Substitutions in a minibinder against a Cytophagales DUF4304 protein

The target was a DUF4304 domain-containing protein from Cytophagales. Its site combined a largely hydrophobic helical surface with neighbouring strands and loops.

Target sequence: MIVSRMTREEVMNQLDKIASQITERVFAKAKYLLKRPLRKLPQKLRSKYMIDGHQTIAFYYPHQRLWSAWIKFRVDATVAGRIWKDYPMYASVDQMSDGQTNTLVFRKHALDRYNERLHLGLNNCDDILEEISYKDGACINNFKEVDSTLRVLVANTVNGVFLGYQDTETGYKEVYTFITNQMMRKGQRPKRKDVLRQAITSSESKLDKKSISDLLAILKK

Starting binder, 92 residues in three helices: SASEDAEIMAILKEILKILEKLLRKLLAKPEHDDSDKKQLSAIEEILAAAEIVFAMTDGSDDDVEEVESLIETVRRLIRRLQRKIRREEERR

Predicted starting complex, target first:
């Protein structure tokens, strides 16, 4: 269970444990569905769980046999220069095709800005969380180093960018706000080639050297 | 600018065609190991970046149509490969 005074490393360890339980529950529920032809299965199945005291919204994708989830928790946080006890956080956890998970923590403020600035008119966090779908507009992390322990996180979406921080020692990524494509100032917007280069270079250990070289050569043209 | 957008659209087409070629090579294999699954995961990440960049780019109607078609092709091949890997794991 995540408690408000946990360190970033402890939070990540707990999120990994919860992700393992999500895997078990999602696939236990899915085994009967997968007996049916794929054409009769929905593209996405939403389920809600209480896992280790945390409300969890899981999405199962039968055609990919993958899940994604939002895990709700609370920790102490500094928001707008003030210390907030038990501040609401939402972990986005996405299972990749290799079985590893990708985790990005969102402050409630980031959800509120997403809803407000895109004029969505949503009245609850669950609807906002579903709107921020990994599968509909995957977030790509670009980083600017601030110091030896923190980097500025820029997570691109089709509608704008989430801004936050990455802790370089733990890999903990936290998003504090959202700005739209229209709101971005010149020079704050990540360069499109850099977004592509980041994804290609982060894949160097997973693809053969020729494929990486071919992909990078396209960006030099 | 229109010149920058046209350049980015050309880059997107070339990247998506490489992803398509990689997926077709993976689909041609009779069975898949952990290295192949890592390649699939990398392809998914690069596709996601391409989709984000595509959303940031004001291309011509012809370029938009072509990139949308390539994205859909890559997505369809990913789903096909995932189903093939699933069936292989069920036979073990």
């Amino acid at each position: 269970m995540i408690v408000s005074r946990m360190t970033r490393e402890e939070v990540m360890n707990q999120l990994d444990k919860i992700a393992s339980q999500i895997t078990e529950r999602v696939f236990a529920k899915a085994k009967y569905l997968l007996k049916r032809p794929l054409r009769k299965l929905p593209q996405k199945l939403r389920s809600k769980y209480m896992i280790d005291g945390h409300q969890t919204i899981a999405f199962y994708y039968p055609h990919q046999r993958l899940w994604s989830a939002w895990i709700k928790f609370r920790v102490d946080a500094t928001v707008a220069g003030r210390i907030w006890k038990d501040y609401p956080m939402y972990a986005s956890v996405d299972q990749m095709s290799d079985g590893q998970t990708n985790t990005l923590v969102f402050r409630k403020h980031a959800l509120d800005r997403y809803n407000e600035r895109l004029h969505l008119g949503l009245n609850n966090c669950d609807d906002i969380l579903e709107e921020i779908s990994y599968k509909d507009g995957a977030c790509i992390n670009n980083f600017k180093e601030v110091d030896s322990t923190l980097r500025v996180l820029v997570a691109n979406t089709v509608n704008g960018v989430f801004l936050g921080y990455q802790d370089t020692e733990t890999g903990y990524k936290e998003v504090y706000t959202f700005i739209t494509n229209q709101m971005m100032r010149k020079g704050q917007r990540p360069k499109r080639k850099d977004v592509l280069r980041q994804a290609i270079t982060s894949s160097e250990s997973k693809l053969d050297k020729k494929s990486i070289s071919d992909l990078l050569a396209i960006l030099k043209k | 600018s229109a010149s920058e957008d046209a350049e980015i659209m050309a880059i997107l087409k070339e990247i998506l065609k490489i992803l398509e070629k990689l997926l077709r090579k993976l689909l041609a294999k009779p069975e898949h190991d952990d290295s192949d699954k890592k390649q699939l995961s990398a392809i998914e990440e690069i596709l996601a970046a391409a989709e984000i960049v595509f959303a940031m780019t004001d291309g011509s109607d012809d370029d938009v149509e072509e990139v949308e078609s390539l994205i859909e092709t890559v997505r369809r091949l990913i789903r096909r490969l995932q189903r093939k890997i699933r069936r292989e794991e069920e036979r073990r």

Binder helix 1 laid isoleucines and a leucine against target L196, L215 and I218, with acidic residues facing R192 and K193. Helix 2 ran from target K206 and L207 across I140 to V158, and helix 3 reached L38 and R65. All structures and binding outcomes here were computational predictions, and none was measured.

1. Compared with the parent (the best design so far, here the starting one), the D5Y mutant showed a predicted loss of affinity. Binder D5, in helix 1, had formed a salt bridge with target R192, whereas tyrosine merely lay against it. Losing that charge pair was the likely cost, although the bridge from binder E14 to target K221 also disappeared.

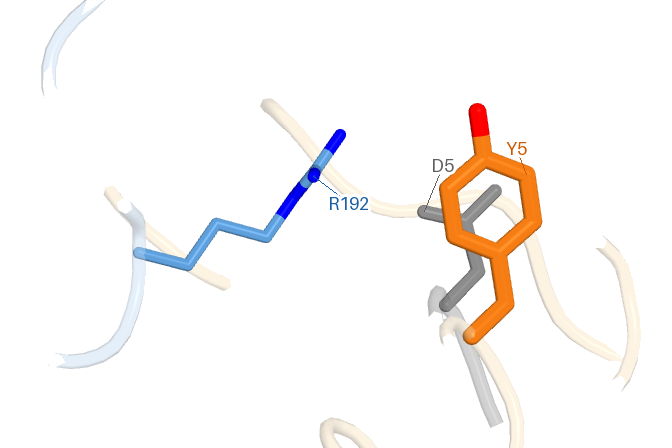
D5Y beside target R192, with the old side chain gray, the new one orange and the target blue. Dashes in these pictures mark polar contacts in a single prediction; some don't hold up in repeat predictions, and the text doesn't count them.

2. Introducing I18V, A42N and E44N sharply decreased predicted affinity. In the parent, I18 had rested on target D214, L215 and I218, A42 had sat against K206 and L207, and E44 had hydrogen-bonded to S97. The mutant could not be placed reliably on the target, so no new contacts explained the loss, and no single substitution could be blamed.

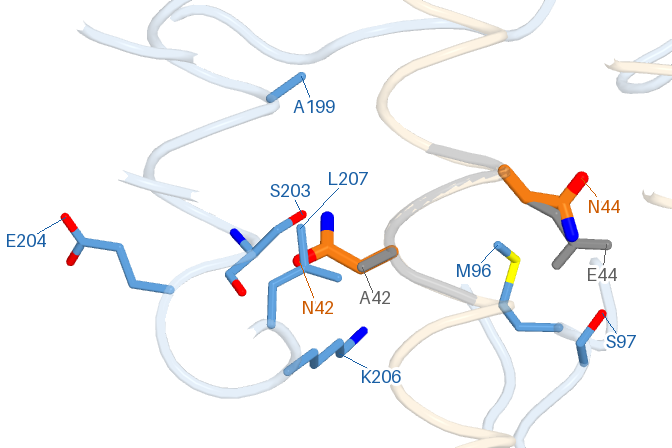
A42N and E44N laid onto the parent's pose, near target S97, K206 and L207.

3. After I11D, A49M and E51I, the modelled interface was less stable. Binder D11 paired with target K193, M49 exchanged I140 for I179, V195 and A199, and I51 reached V152. The binder shifted, however, and helix 2 lost packing against target N156, T157 and V158, which may have outweighed the new contacts.

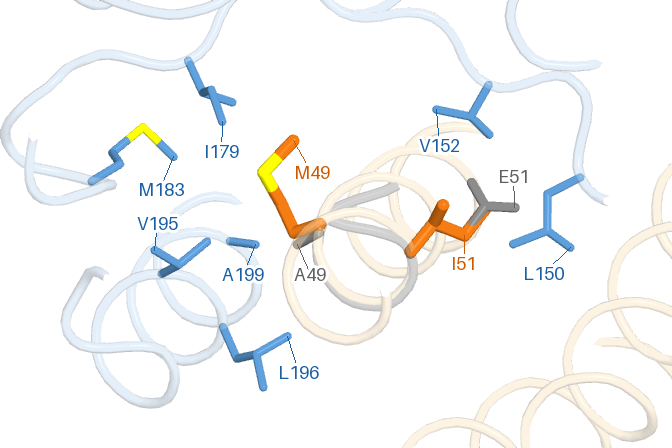
A49M and E51I near target V152, I179, V195 and A199, with the parent laid onto the new pose.

4. Taken on its own, S69R appeared neutral for predicted binding. Neither serine nor arginine at this helix 3 position made a lasting contact with the target, so the added charge presumably had no partner.

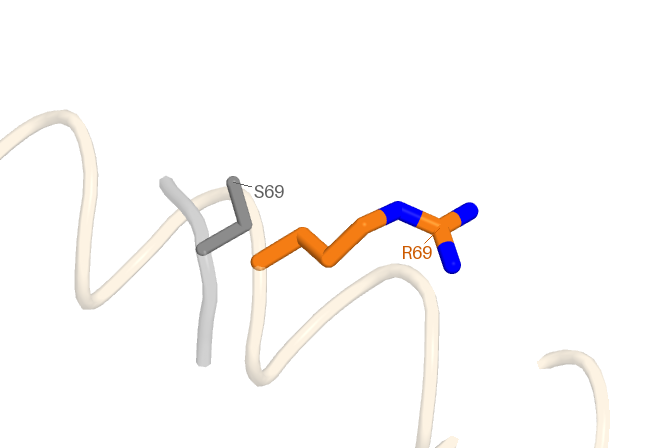
S69R, with no target residue close enough to draw.

5. For E7K, K38Q and E51Y, the model gave essentially unaltered binding. Reversing the charge at binder position 7 removed the salt bridge to target K193, Q38 still lay against K206, and Y51 gave up a marginal contact with V158. The binder shifted and shed some helix 3 packing too; the contacts did not explain why this was tolerated.

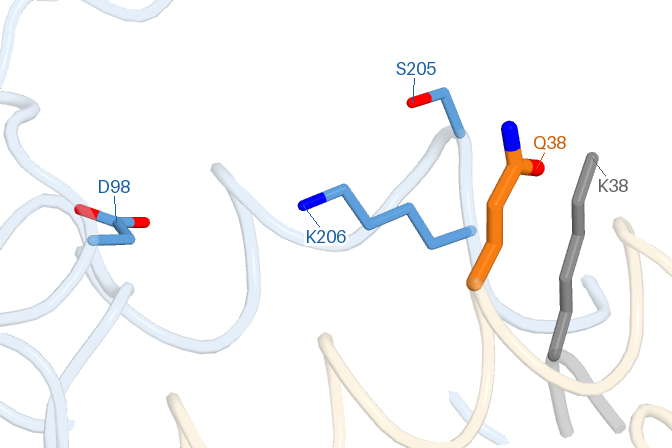
K38Q beside target D98, S205 and K206.

6. Relative to the parent, the A55I mutant showed no real change in predicted affinity. Alanine in helix 2 had touched target V158; isoleucine reached N156, G160 and N181, and its backbone hydrogen-bonded to N181. Binder I52 meanwhile lost target T157, so the extra bulk seemed to trade contacts without net benefit.

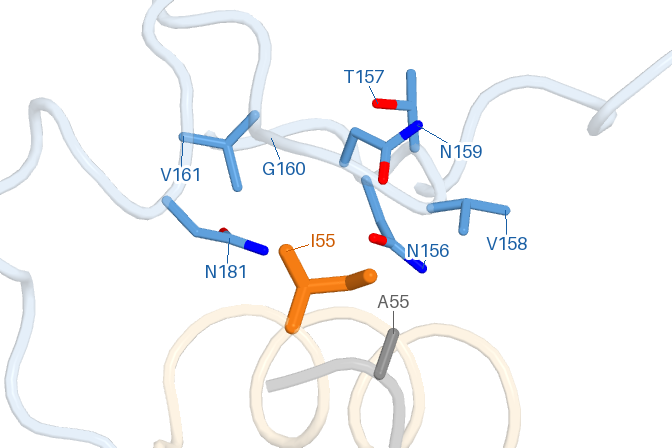
A55I among target N156, V158, G160 and N181.

7. Introducing M56S left computed affinity about the same. Methionine at the end of helix 2 had leaned on target R189 and R192, while serine only grazed R192. That packing apparently contributed little.

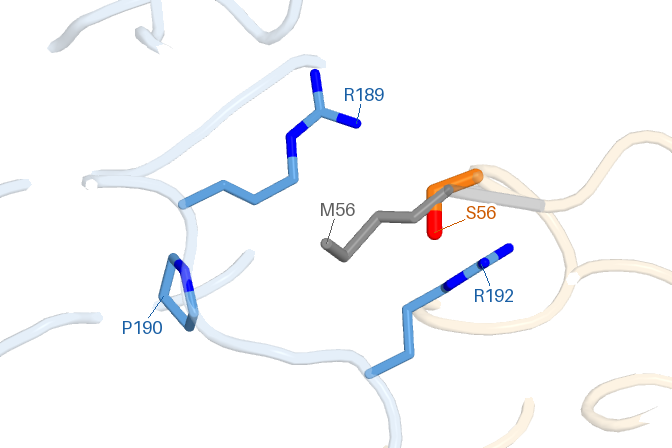
M56S near target R189, P190 and R192.

8. After I11V, the modelled interface was plausibly as stable as before. The shorter side chain in helix 1 lost target K193 but kept I218, suggesting that a smaller hydrophobic residue sufficed here.

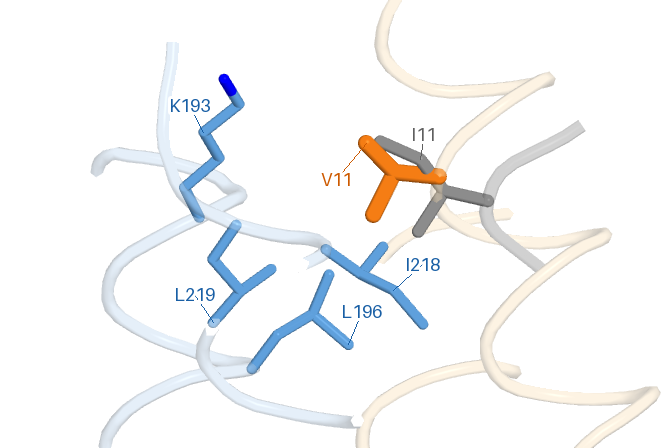
I11V with target K193, L196, I218 and L219.

9. By itself, A48D appeared to make little difference to predicted binding. Alanine in helix 2 had only brushed target A138, and aspartate only brushed N156. The binder shifted and lost packing on target T157 and V158 without evident penalty, so those contacts alone were probably not decisive.

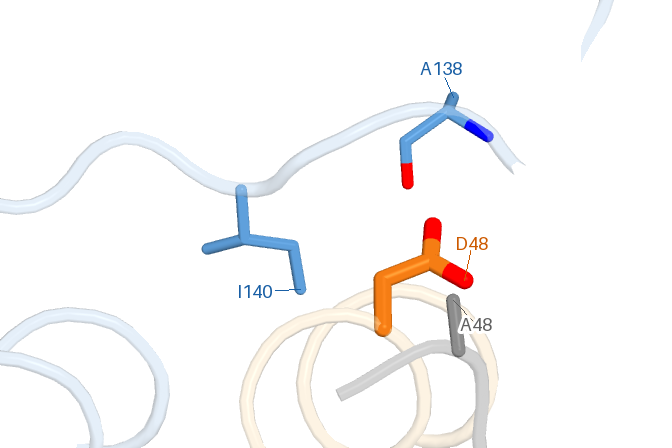
A48D near target A138 and I140.

10. For V53L, the model predicted impaired binding. Valine in helix 2 had nestled among target R192, V195 and L196. Leucine lost V195, and the binder moved, gaining some contacts but separating its L12 from target L196 and losing packing on T157 and V158. The longer, differently branched side chain probably fitted this space poorly. The starting design remained the parent.

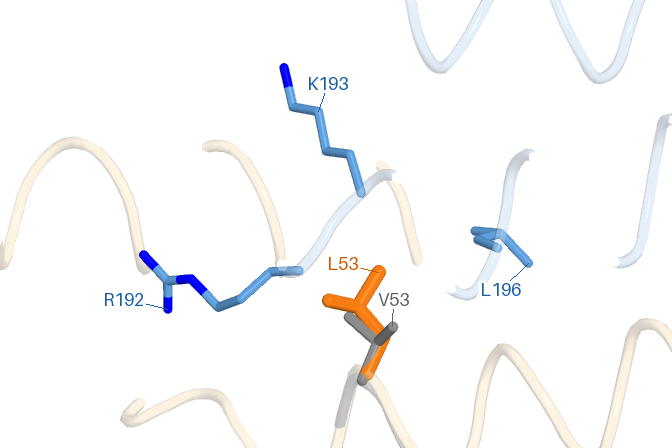
V53L near target R192, K193 and L196, with the parent laid onto the new pose.

11. Compared with the parent, the mutant carrying K37S, E45Q and E90H showed a predicted gain in affinity. Binder position 37 stayed at the fringe of target S97 and D98. Q45 exchanged packing on M96 and a salt bridge to K206 for glancing contacts, and H90 lost the bridge to R65. These contacts did not explain the gain, and no substitution was isolated. All three were carried into the new parent.

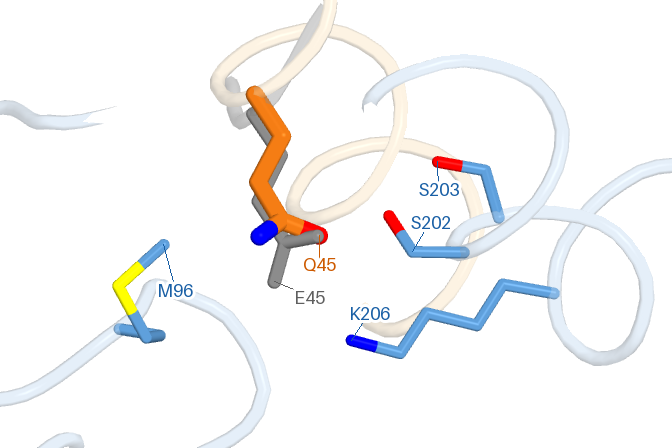
E45Q among target M96, S202, S203 and K206.

12. Introducing L40V decreased predicted affinity. Both side chains touched target S97, but farther along helix 2, binder A49 and I52 lost target I140, and I52 also lost V158. Valine, shorter and less favorable in helices, may have altered how this helix sat.

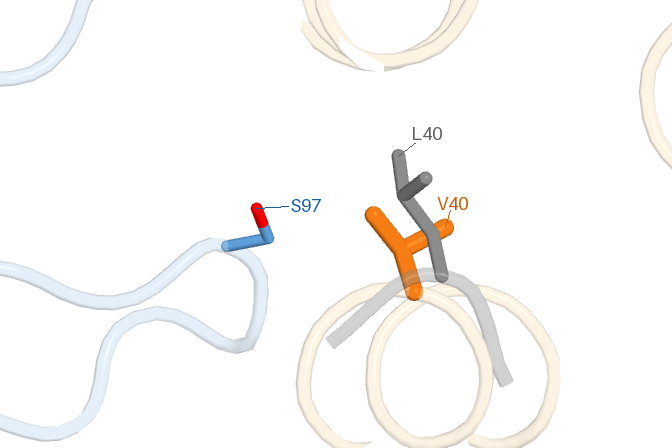
L40V beside target S97.

13. After M56R, the modelled interface was more stable. In this parent, methionine had simply rested on target R192. Arginine lay against N156 and N181 and hydrogen-bonded to both, as well as to the backbone of T157 and G160, while its own backbone bonded to R192. Binder Q45 also gained a hydrogen bond to target S202. A long side chain rich in donors apparently satisfied polar groups that neither methionine nor serine had engaged. This mutant became the parent.

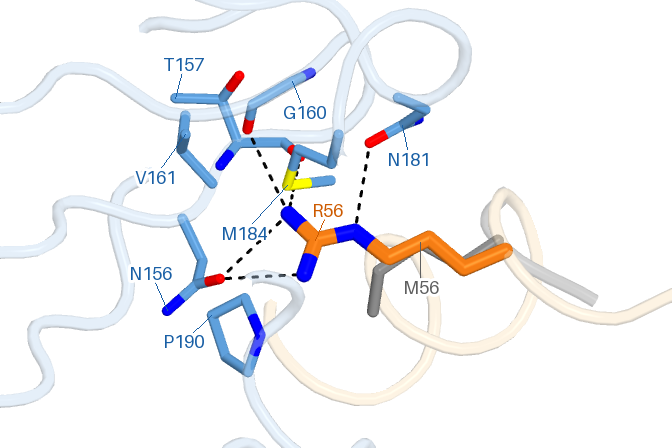
M56R among target N156, T157, G160 and N181.

14. Taken together, E7R, I11S and R56S appeared to disfavor binding in the model. Binder R7 lost the salt bridge to target K193, S11 scarcely reached I218, and S56 lost the arginine's hydrogen bonds. Since serine had earlier matched methionine at 56, and arginine had surpassed methionine, R56S was a likely contributor, though the helix 1 changes could have added to the loss.

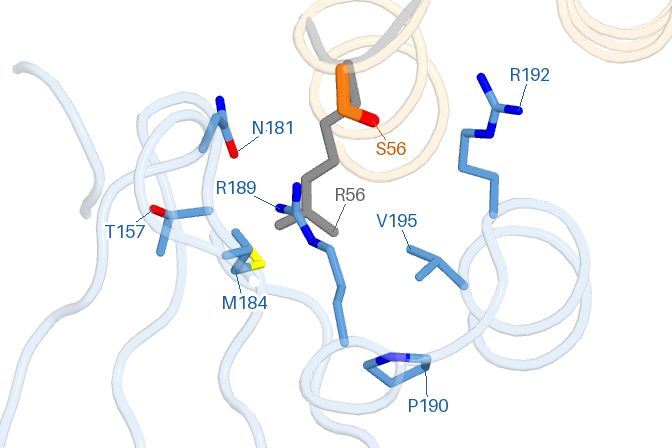
R56S near target T157, N181, R189 and R192.

15. For S37E, E44N and E72R, the model returned about the same binding. None of the new side chains held a target contact, and the hydrogen bond from binder E44 to target S97 was gone. Tolerance of E44N here hinted that I18V or A42N had driven the large loss in mutant 2, although the backgrounds differed.

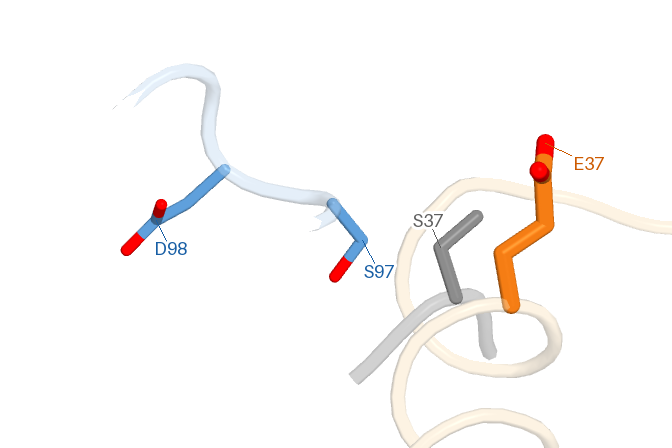
S37E near target S97 and D98.

16. Against the parent, the mutant carrying K38P, S41D and E89D showed little change in predicted affinity. Binder P38 kept target K206 but lost D98, and the shorter D89 no longer formed a salt bridge with R65. Binder D41 hydrogen-bonded to target S97 as E44 let go, perhaps a compensating exchange.

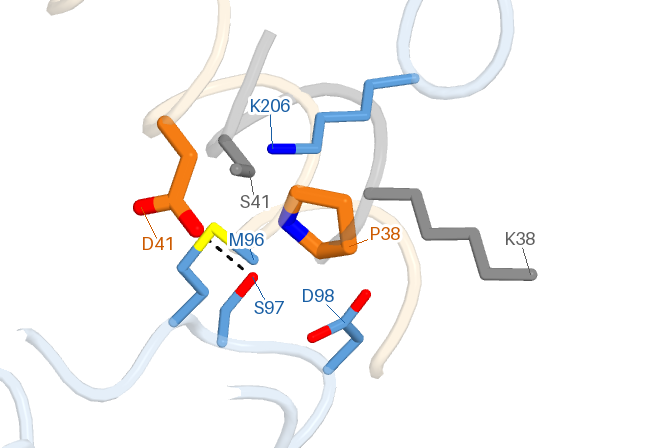
S41D and K38P with target M96, S97, D98 and K206.

17. Introducing E72P left predicted affinity essentially unchanged. Neither residue at this helix 3 position engaged the target. Proline usually strains a helix, however, and the result did not establish that folding would be unaffected.

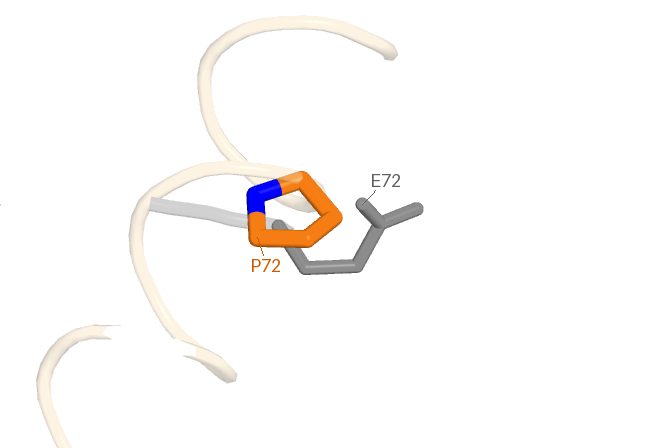
E72P, with no target residue near enough to show.

18. After R75H, the modelled interface was plausibly as stable as the parent's. Neither arginine nor histidine made a persistent target contact from this part of helix 3, which probably explained the indifference.

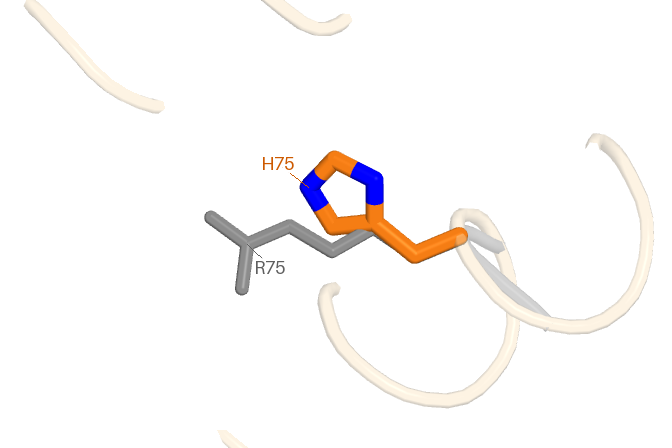
R75H, with no target residue within drawing range.

The best design was mutant 13, carrying K37S, E45Q, M56R and E90H. It was predicted to bind far better than the starting design, with a confidently modelled interface.

Final sequence: SASEDAEIMAILKEILKILEKLLRKLLAKPEHDDSDSKQLSAIEQILAAAEIVFARTDGSDDDVEEVESLIETVRRLIRRLQRKIRREEHRR

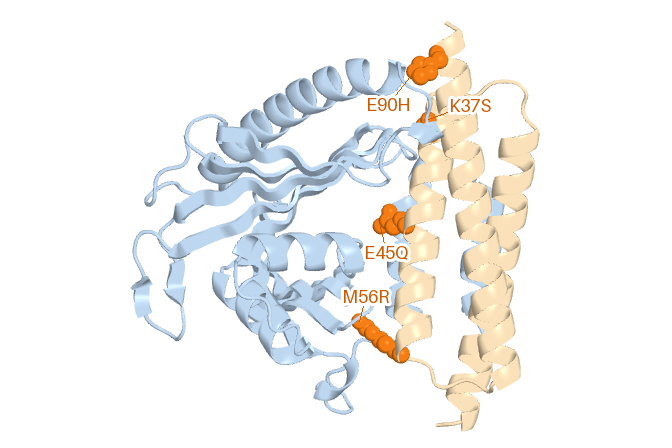
The final complex, with the target pale blue, the binder pale orange and the substituted side chains as orange spheres.

The predictions favored a hydrophobic core with polar contacts around it. Binder I11, L12, I15 and I18 covered target L196, L215 and I218, while A42, I46, A49, I52 and V53 ran from L207 and I200 across to I140 and V195. Valine sufficed at 11 and was preferred to leucine at 53, whereas leucine was preferred at 40. The clearest polar preferences were aspartate at 5, opposite target R192, and arginine at 56, bonding to target N156, N181 and the nearby backbone. Binder S37, Q45 and H90 were supported only as a set.

The predictions argued against enlarging V53, shortening L40, or giving up D5 or R56. Polar residues at 11 or 42, valine at 18, and methionine at 49 with isoleucine at 51 were suspect, though seen only in combinations. Salt bridges from binder positions 7 and 89 seemed dispensable, and the substitutions at 69, 72 and 75, away from the target, offered no predicted gain.